# Interface mutations in a nanobody against a LAGLIDADG homing endonuclease

The target is a bacterial homing endonuclease LAGLIDADG domain-containing protein: MNGYNTPALKRDLANYFSGYVDGEGCFSVSFSKRPKLLVGWEVKPSFCVGQNYDRREVLDLMMSYFGCGHIRRDWGDRTLKYEVRKLDDLLKKVIPHFIEFPLKSAKQKDFLRFAEICQKISKLEHRKKETLRKIMRDAYTMNGSGKRKRPLETLISSLEKKI

The starting binder is a 118-residue nanobody: EVQLVESGGGLVQPGGSLTLSCAASGSTVRVDNAAWYRQAPGKKRELVAGIFNESFFLYADSVKGRFTISRDNAKNSVYLQMNSLRAEDTAVYYCAVISQGPGPTQHWGQGTLVTVSS

Co-folded model of the target and the binder:
Amino acid sequence: MNGYNTPALKRDLANYFSGYVDGEGCFSVSFSKRPKLLVGWEVKPSFCVGQNYDRREVLDLMMSYFGCGHIRRDWGDRTLKYEVRKLDDLLKKVIPHFIEFPLKSAKQKDFLRFAEICQKISKLEHRKKETLRKIMRDAYTMNGSGKRKRPLETLISSLEKKI
Amino acid sequence: EVQLVESGGGLVQPGGSLTLSCAASGSTVRVDNAAWYRQAPGKKRELVAGIFNESFFLYADSVKGRFTISRDNAKNSVYLQMNSLRAEDTAVYYCAVISQGPGPTQHWGQGTLVTVSS
Repeated sequence: MNGYNTPALKRDLANYFSGYVDGEGCFSVSFSKRPKLLVGWEVKPSFCVGQNYDRREVLDLMMSYFGCGHIRRDWGDRTLKYEVRKLDDLLKKVIPHFIEFPLKSAKQKDFLRFAEICQKISKLEHRKKETLRKIMRDAYTMNGSGKRKRPLETLISSLEKKI
Repeated sequence: EVQLVESGGGLVQPGGSLTLSCAASGSTVRVDNAAWYRQAPGKKRELVAGIFNESFFLYADSVKGRFTISRDNAKNSVYLQMNSLRAEDTAVYYCAVISQGPGPTQHWGQGTLVTVSS
């Protein structure tokens, strides 16, 4: 094959994606009400990168680079979104990248919190009220999102009532 | 300028133990977010263990249960306790610290060689 896949070229691409995610990416942990679960909540981590409809090329490269995820349309803000939500993909493909090629911005702190929560989910800590409470508090410390539909107190109160 | 100094490498028999140390000296960079990587000849550098935030730990599957990462913030140092060493653990071990502020995203030490051989 040609020299485009040399180790140095792959490192350059890896750093480019970390820089791109510093600007356009989001690590989020959301919570959905699930009355059938003992704890009453589903924990949903997501890595997402948005782009205008006419600039999908970087999202295609990123999806190929990580080897996982999907590109979808977001009708709410009229963008394309590259998104990874499967826990195994986050743990094995996304998180290792940003450990080795860290973000430069304050988003790095959000990423580390995100990664920690993904690890706690893999250990089933989200299925026990005591450890889920900590996951909720940790997720609510993540800066840069006014996307929370509910105050943290609402979530915590819900757990206390289901004792 | 940031300098990370690794120590504690050497020759050890299979089943033996070593403790690697990494001290950040001459710098304002803190070891709050740090990791050990290793690179065997002809192989890619791989994460061995990482310690992040107050209590977030990562370990490669190949070292779980045998290696323990720790840090001493007062000494600005990171440690890797390696037990039950195997021949496949032979590598140069590197300490890395995620930097804050301007400049490089990470700082790397020069490496310390661990050889596990009969």

The site spans target helix residues Ile99, Leu112, Ala115, Glu116 and Gln119, and a loop carrying Pro102 and Lys104. The binder's CDR2 meets the helices through Phe52, Phe56, Phe57 and Leu58, while CDR3 meets the loop through Ile98, Gly103, Thr105 and Gln106. Numbering is sequential along each chain and follows no antibody scheme.

All structures and binding outcomes here are computed predictions, not measurements. Each mutant is compared with its parent, the best binder so far.

## p.Asn53Asp, p.Phe57Tyr, p.Leu58Ile, p.Gly103Glu

Consider this mutant, which is predicted to bind far worse than the parent. Binder Ile58 loses leucine's packing on target Ile99, and binder Glu103 loses glycine's backbone hydrogen bond to target Lys104. A new hydrogen bond from binder Ser55 to target Glu116 apparently cannot compensate.

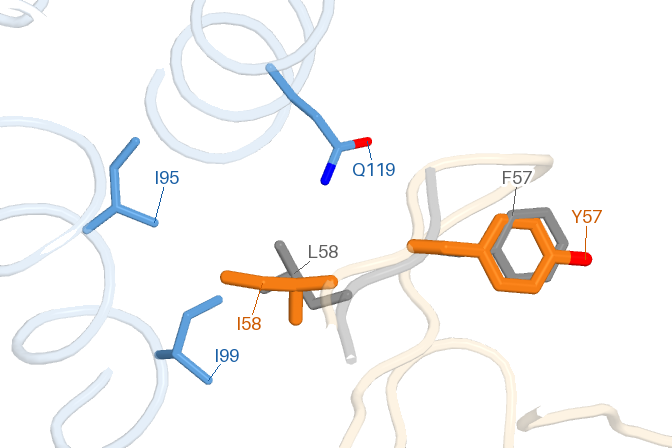
p.Leu58Ile and p.Phe57Tyr near target Ile95, Ile99 and Gln119, with old side chains gray, new ones orange and target residues blue. In every panel, a dashed line is a polar contact in that particular model; the discussion ignores those that don't recur across predictions.

## p.Phe52Leu, p.Phe57Asn, p.Leu58Gln, p.Pro104Glu

Benchmarked against the parent, this mutant ranks far lower for predicted binding. It has no reliable bound structure. Binder Phe52 and Leu58 both cover target Ile99 in the parent, so shrinking one and making the other polar may weaken that hydrophobic patch.

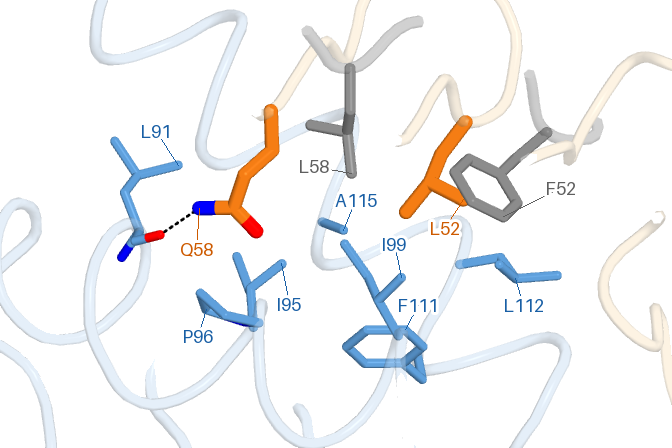
p.Phe52Leu and p.Leu58Gln near target Ile95, Ile99 and Leu112.

## p.Phe52Leu, p.Phe56Gln, p.Phe57Gln, p.Gln106Gly

When binding is modelled, these mutations hurt it severely. The nanobody cannot be placed with confidence. Plausibly it misses the aromatic packing on the helices and the hydrogen bond from binder Gln106 to the target Ile99 backbone.

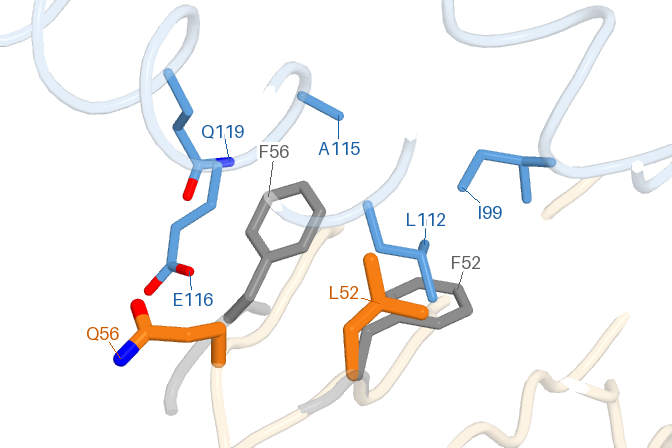
p.Phe56Gln and p.Phe52Leu, overlaid on the parent's pose, near target Ile99, Leu112 and Glu116.

## p.Phe56Leu, p.Gln106Arg

Consider this pair, which improves predicted binding and becomes the parent. Binder Leu56 keeps phenylalanine's contacts with target Ala115, Glu116 and Gln119. Binder Arg106 still bonds to the target Ile99 backbone, and its longer, positive side chain adds packing, a hydrogen bond and a salt bridge at target Glu100.

Elsewhere, binder Asn53 bonds to target Glu116 and binder Glu54 pairs with target Arg113, although some packing on target Leu112 and Pro102 is lost. Neither mutation can be credited alone.

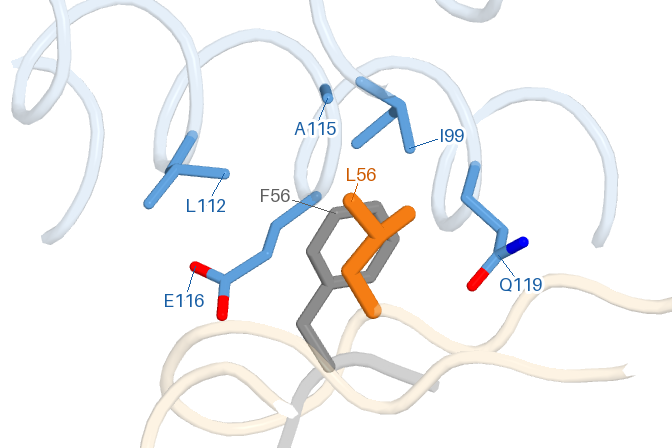
p.Phe56Leu near target Ala115, Glu116 and Gln119.

## p.Asn53Gly, p.Leu56Phe, p.Phe57Thr, p.Gln100Asp

Against the parent, this mutant ranks far lower in computed binding. Binder Gly53 gives up asparagine's packing and its hydrogen bond to target Glu116. Binder Asp100 loses glutamine's bond to the target Ser105 backbone and only grazes target Gln108. These losses seem to outweigh the extra reach of binder Phe56 to target Ile95 and Ile99.

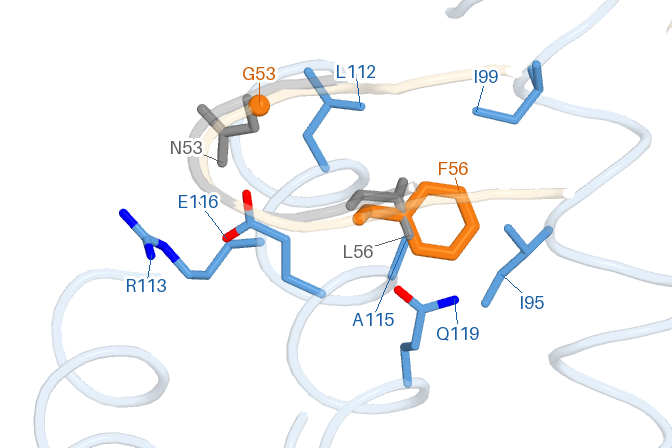
p.Leu56Phe and p.Asn53Gly near target Ile95, Ile99, Leu112 and Glu116.

## p.Asn53Asp, p.Arg106Ser

Evaluated together, these mutations greatly hurt predicted binding. No dependable complex emerges. Binder Ser106 is probably too short to replace arginine at target Ile99 and Glu100, and binder Asp53 would bring negative charge near target Glu116.

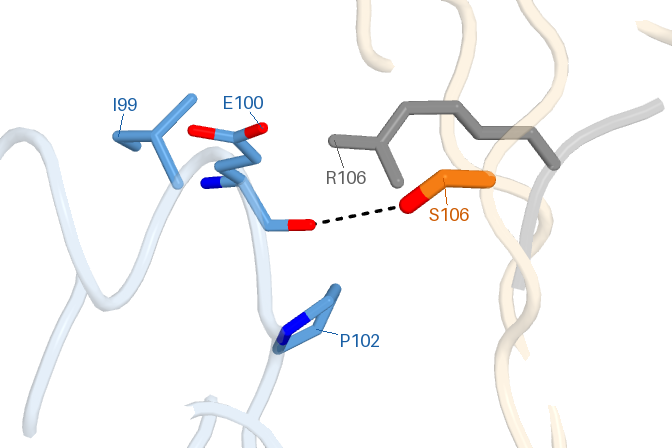
p.Arg106Ser near target Ile99, Glu100 and Pro102.

## p.Asn33Phe, p.Glu54Tyr, p.Gln100Glu, p.Thr105Glu

Consider this set, which sharply worsens modelled binding. The pose is uncertain, but neutral binder Tyr54 cannot keep glutamate's salt bridges to target Arg113 and Lys134. The CDR3 mutations also replace hydrogen-bond partners of target Lys104 and Ser105.

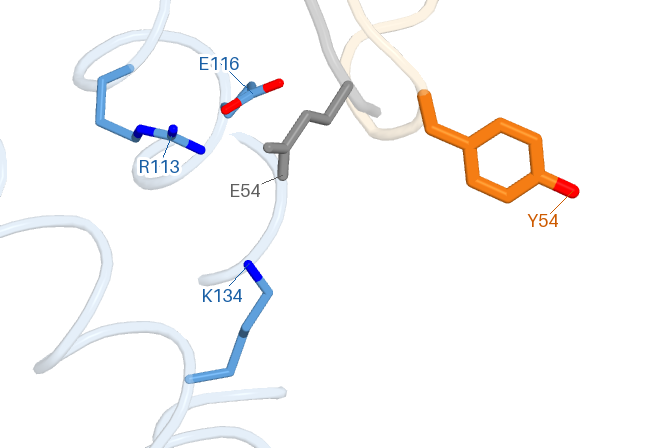
p.Glu54Tyr, overlaid on the parent's pose, near target Arg113, Glu116 and Lys134.

## p.Leu56Thr, p.Phe57Lys, p.Leu58Trp, p.Thr105Leu

Benchmarked against the parent, this mutant ranks far lower for expected binding. Its placement is unresolved. Binder Thr56 offers the helix less nonpolar surface than leucine, and binder Trp58 may be too bulky beside target Ile99.

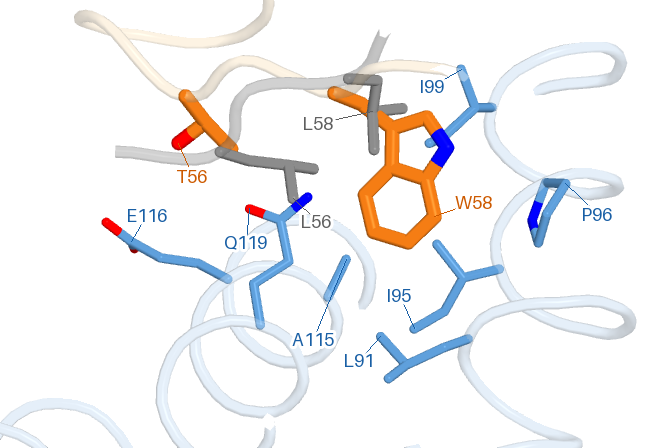
p.Leu58Trp and p.Leu56Thr near target Ile99, Ala115 and Gln119.

## p.Ser55Asn, p.Phe57Leu, p.Ile98Arg, p.Arg106Ile

When binding is computed, this combination hurts it badly. No convincing pose is found. Binder Ile106 cannot supply arginine's polar contacts with target Ile99 and Glu100, which may contribute.

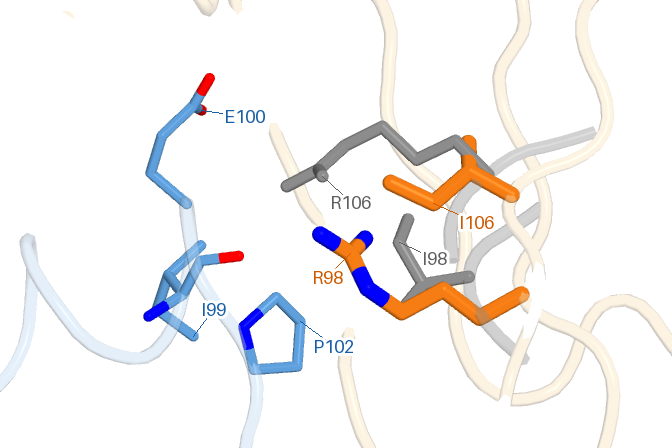
p.Arg106Ile and p.Ile98Arg, overlaid on the parent's pose, near target Ile99, Glu100 and Pro102.

## p.Phe52Tyr, p.Asn53Leu, p.Ile98Leu, p.Pro104Ile

Consider these mutations, which improve predicted binding and are all carried forward. Binder Tyr52 packs against target Leu112 as well as Ile99. Binder Leu53 trades a hydrogen bond for broader packing across target Leu112, Arg113 and Glu116, whose charged side chains have nonpolar stems.

Where proline makes no lasting contact, binder Ile104 rests on target Lys104 and Gln108 and bonds backbone to backbone with that lysine. Replacing proline frees a backbone NH, which may permit this pairing. Binder Leu98 remains peripheral.

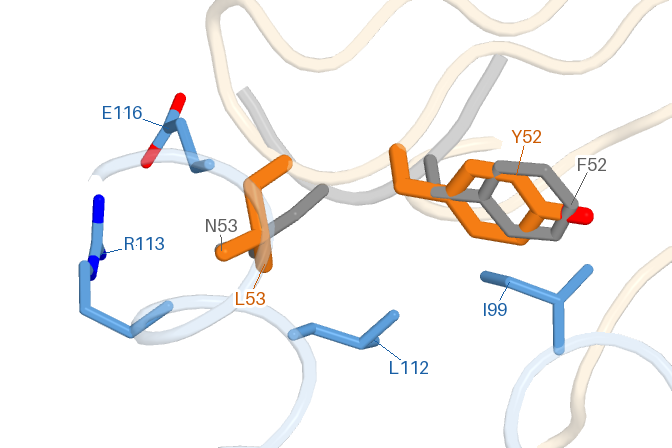
p.Asn53Leu and p.Phe52Tyr near target Ile99, Leu112, Arg113 and Glu116.

## p.Leu53Arg, p.Leu58Tyr, p.Leu98Lys, p.Ile104Glu

Compared with the parent, this mutant ranks far lower for predicted binding. Binder Arg53 gains salt bridges to target Glu116 and Asp138 but sits near the like charge of target Arg113. The pose shifts, binder Glu104 lets go of the loop, and the links from binder Glu54 to target Arg113 and binder Arg106 to target Ile99 break.

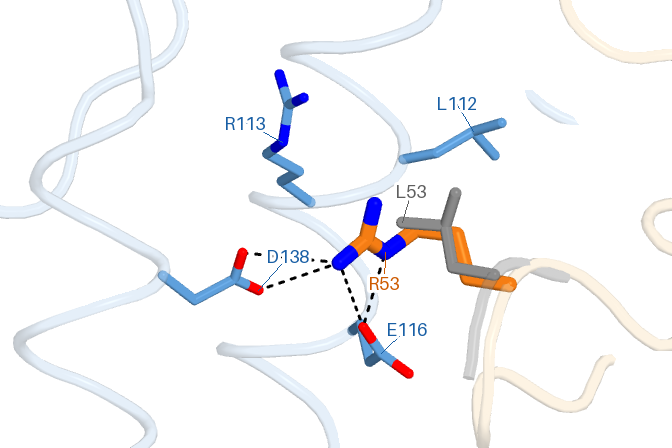
p.Leu53Arg near target Leu112, Arg113, Glu116 and Asp138.

## p.Phe57Ile, p.Gly101Asp, p.Gly103Ile, p.Ile104Val

Evaluated together, these mutations help predicted binding, and the mutant becomes the parent. Binder Ile103 packs against target Lys104, which glycine only brushes. Binder Val104 keeps the backbone pairing and adds contact with target Leu103, so a closer fit to the loop may explain the gain. Binder Ile57 retains the backbone bond to target Gln119, and binder Asp101 makes no stable contact.

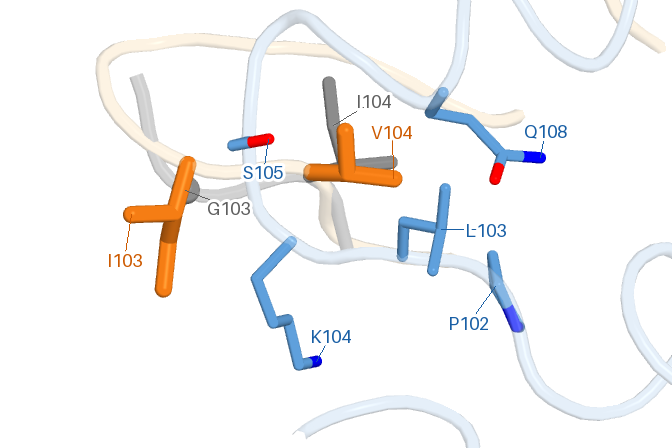
p.Ile104Val and p.Gly103Ile near target Leu103, Lys104 and Gln108.

## p.Leu53Phe, p.Glu54Asp, p.Leu56Ile, p.Leu58Ile

Consider this mutant, which is expected to bind far worse. The pose moves: binder residue 53 now meets target Lys109 and Leu112, and binder residue 58 leaves target Ile99. Hydrogen bonds from binder Ser55 and Ile57 to target Glu116 and Gln119, respectively, disappear. Each mutation preserves charge or hydrophobic character, suggesting that shape matters here.

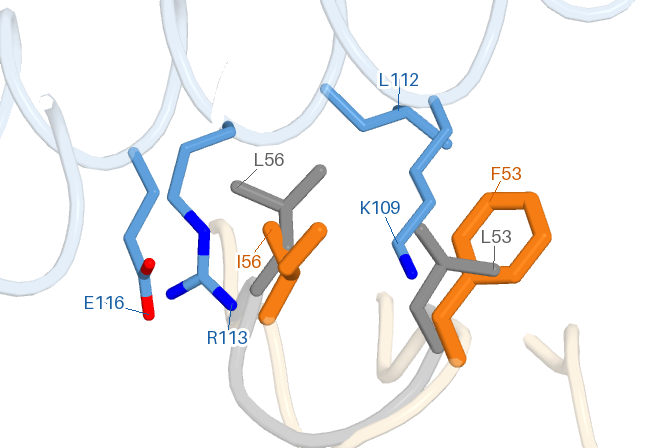
p.Leu56Ile and p.Leu53Phe, with the parent overlaid on the new pose, near target Lys109, Leu112, Arg113 and Glu116.

## p.Asp32Glu, p.Leu53Gly, p.Leu56Phe, p.Ser99Ile

Benchmarked against the parent, this mutant ranks lower for modelled binding. Binder Gly53 forfeits all of leucine's packing, and binder Glu54 loses its backbone bond to target Glu116. Added contact between binder Phe56 and target Ile95 appears insufficient. Binder positions 32 and 99 stay off the interface.

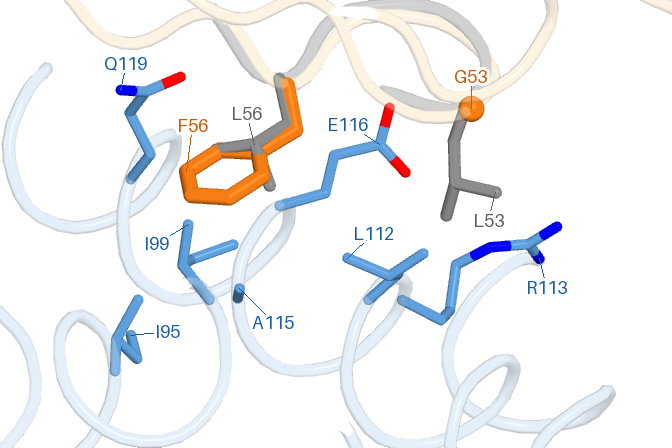
p.Leu56Phe and p.Leu53Gly near target Ile95, Leu112, Arg113 and Glu116.

## p.Leu53Asp, p.Glu54Ser

When binding is modelled, this pair hurts it greatly. The salt bridge to target Arg113 passes from binder position 54 to Asp53, and binder Ser54 bonds to target Glu116. Leucine's packing is gone, and these polar contacts seem a poor substitute.

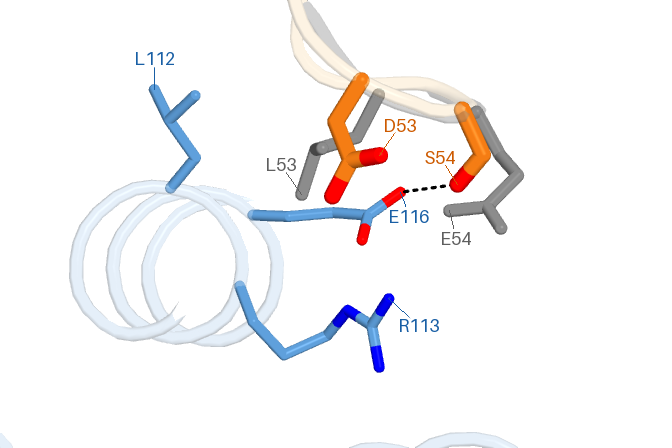
p.Glu54Ser and p.Leu53Asp near target Leu112, Arg113 and Glu116.

## p.Leu53Gly, p.Leu58Ile, p.Ile103Val, p.Val104Ile

Consider this combination, which worsens predicted binding. Binder Ile58 and Val103 keep their respective partners, target Ile99 and Lys104. The likelier costs are that binder Gly53 only skims the helix and binder Ile104, though still packed on the loop, lacks the backbone-to-backbone bond here.

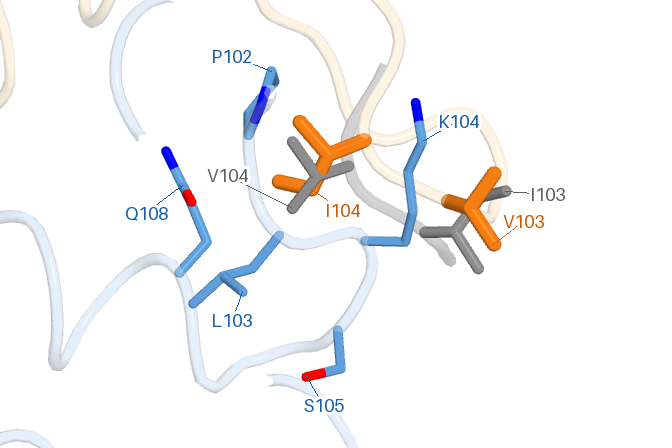
p.Val104Ile and p.Ile103Val near target Pro102, Leu103, Lys104 and Gln108.

## p.Leu53Gly, p.Ser99Val, p.Gln100Asp, p.Val104Ile

Against the parent, this mutant ranks lower in computed binding. Binder Gly53 again sheds helix packing, while binder Val99 and Asp100 make no lasting contact. Binder Ile104 loses the backbone pairing and the packing on target Leu103 and Lys104. Isoleucine supports that pairing in an earlier parent, so its effect probably depends on its neighbours.

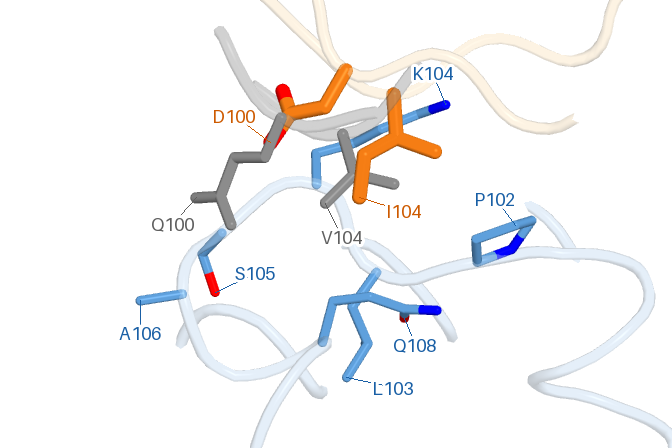
p.Val104Ile and p.Gln100Asp near target Leu103, Lys104, Ser105 and Gln108.

## The resulting nanobody

The best design carries p.Phe52Tyr, p.Asn53Leu, p.Phe56Leu, p.Phe57Ile, p.Ile98Leu, p.Gly101Asp, p.Gly103Ile, p.Pro104Val and p.Gln106Arg. It is predicted to bind far better than the starting nanobody, with a confidently modelled interface.

Its sequence is: EVQLVESGGGLVQPGGSLTLSCAASGSTVRVDNAAWYRQAPGKKRELVAGIYLESLILYADSVKGRFTISRDNAKNSVYLQMNSLRAEDTAVYYCAVLSQDPIVTRHWGQGTLVTVSS

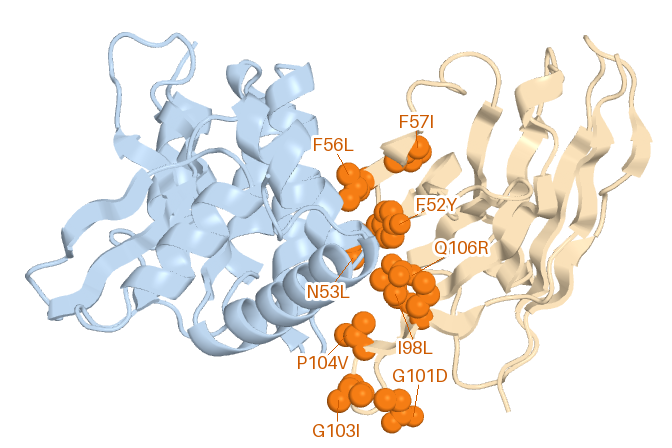
The whole final complex, with the target pale blue, the binder pale orange and side chains that differ from the start as orange spheres.

## What the target wants from a binder

Because mutations are tested in groups, preferences at single positions are inferences. On the helices, the predictions favor a hydrophobic CDR2 face: an aromatic residue at 52 and leucine at 58 over target Ile99, leucine at 53 across target Leu112, Arg113 and Glu116, and leucine at 56 against target Ala115, Glu116 and Gln119. Binder Glu54 adds a salt bridge to target Arg113, binder Ser55 bonds to target Glu116, and binder position 57 holds target Gln119 through its backbone.

At the loop, the predictions favor branched nonpolar residues at binder positions 103 and 104, with the latter's backbone paired to target Lys104. They also favor arginine at binder 106, which in the final design bonds to the backbone of target Ile99 and Glu100.

The changes to avoid are those found in mutants with weaker predicted binding: glycine or a charge at binder 53, polar residues at 56, replacement of Glu54 or Leu58, glutamate at 103 or 104, and short or nonpolar residues at 106.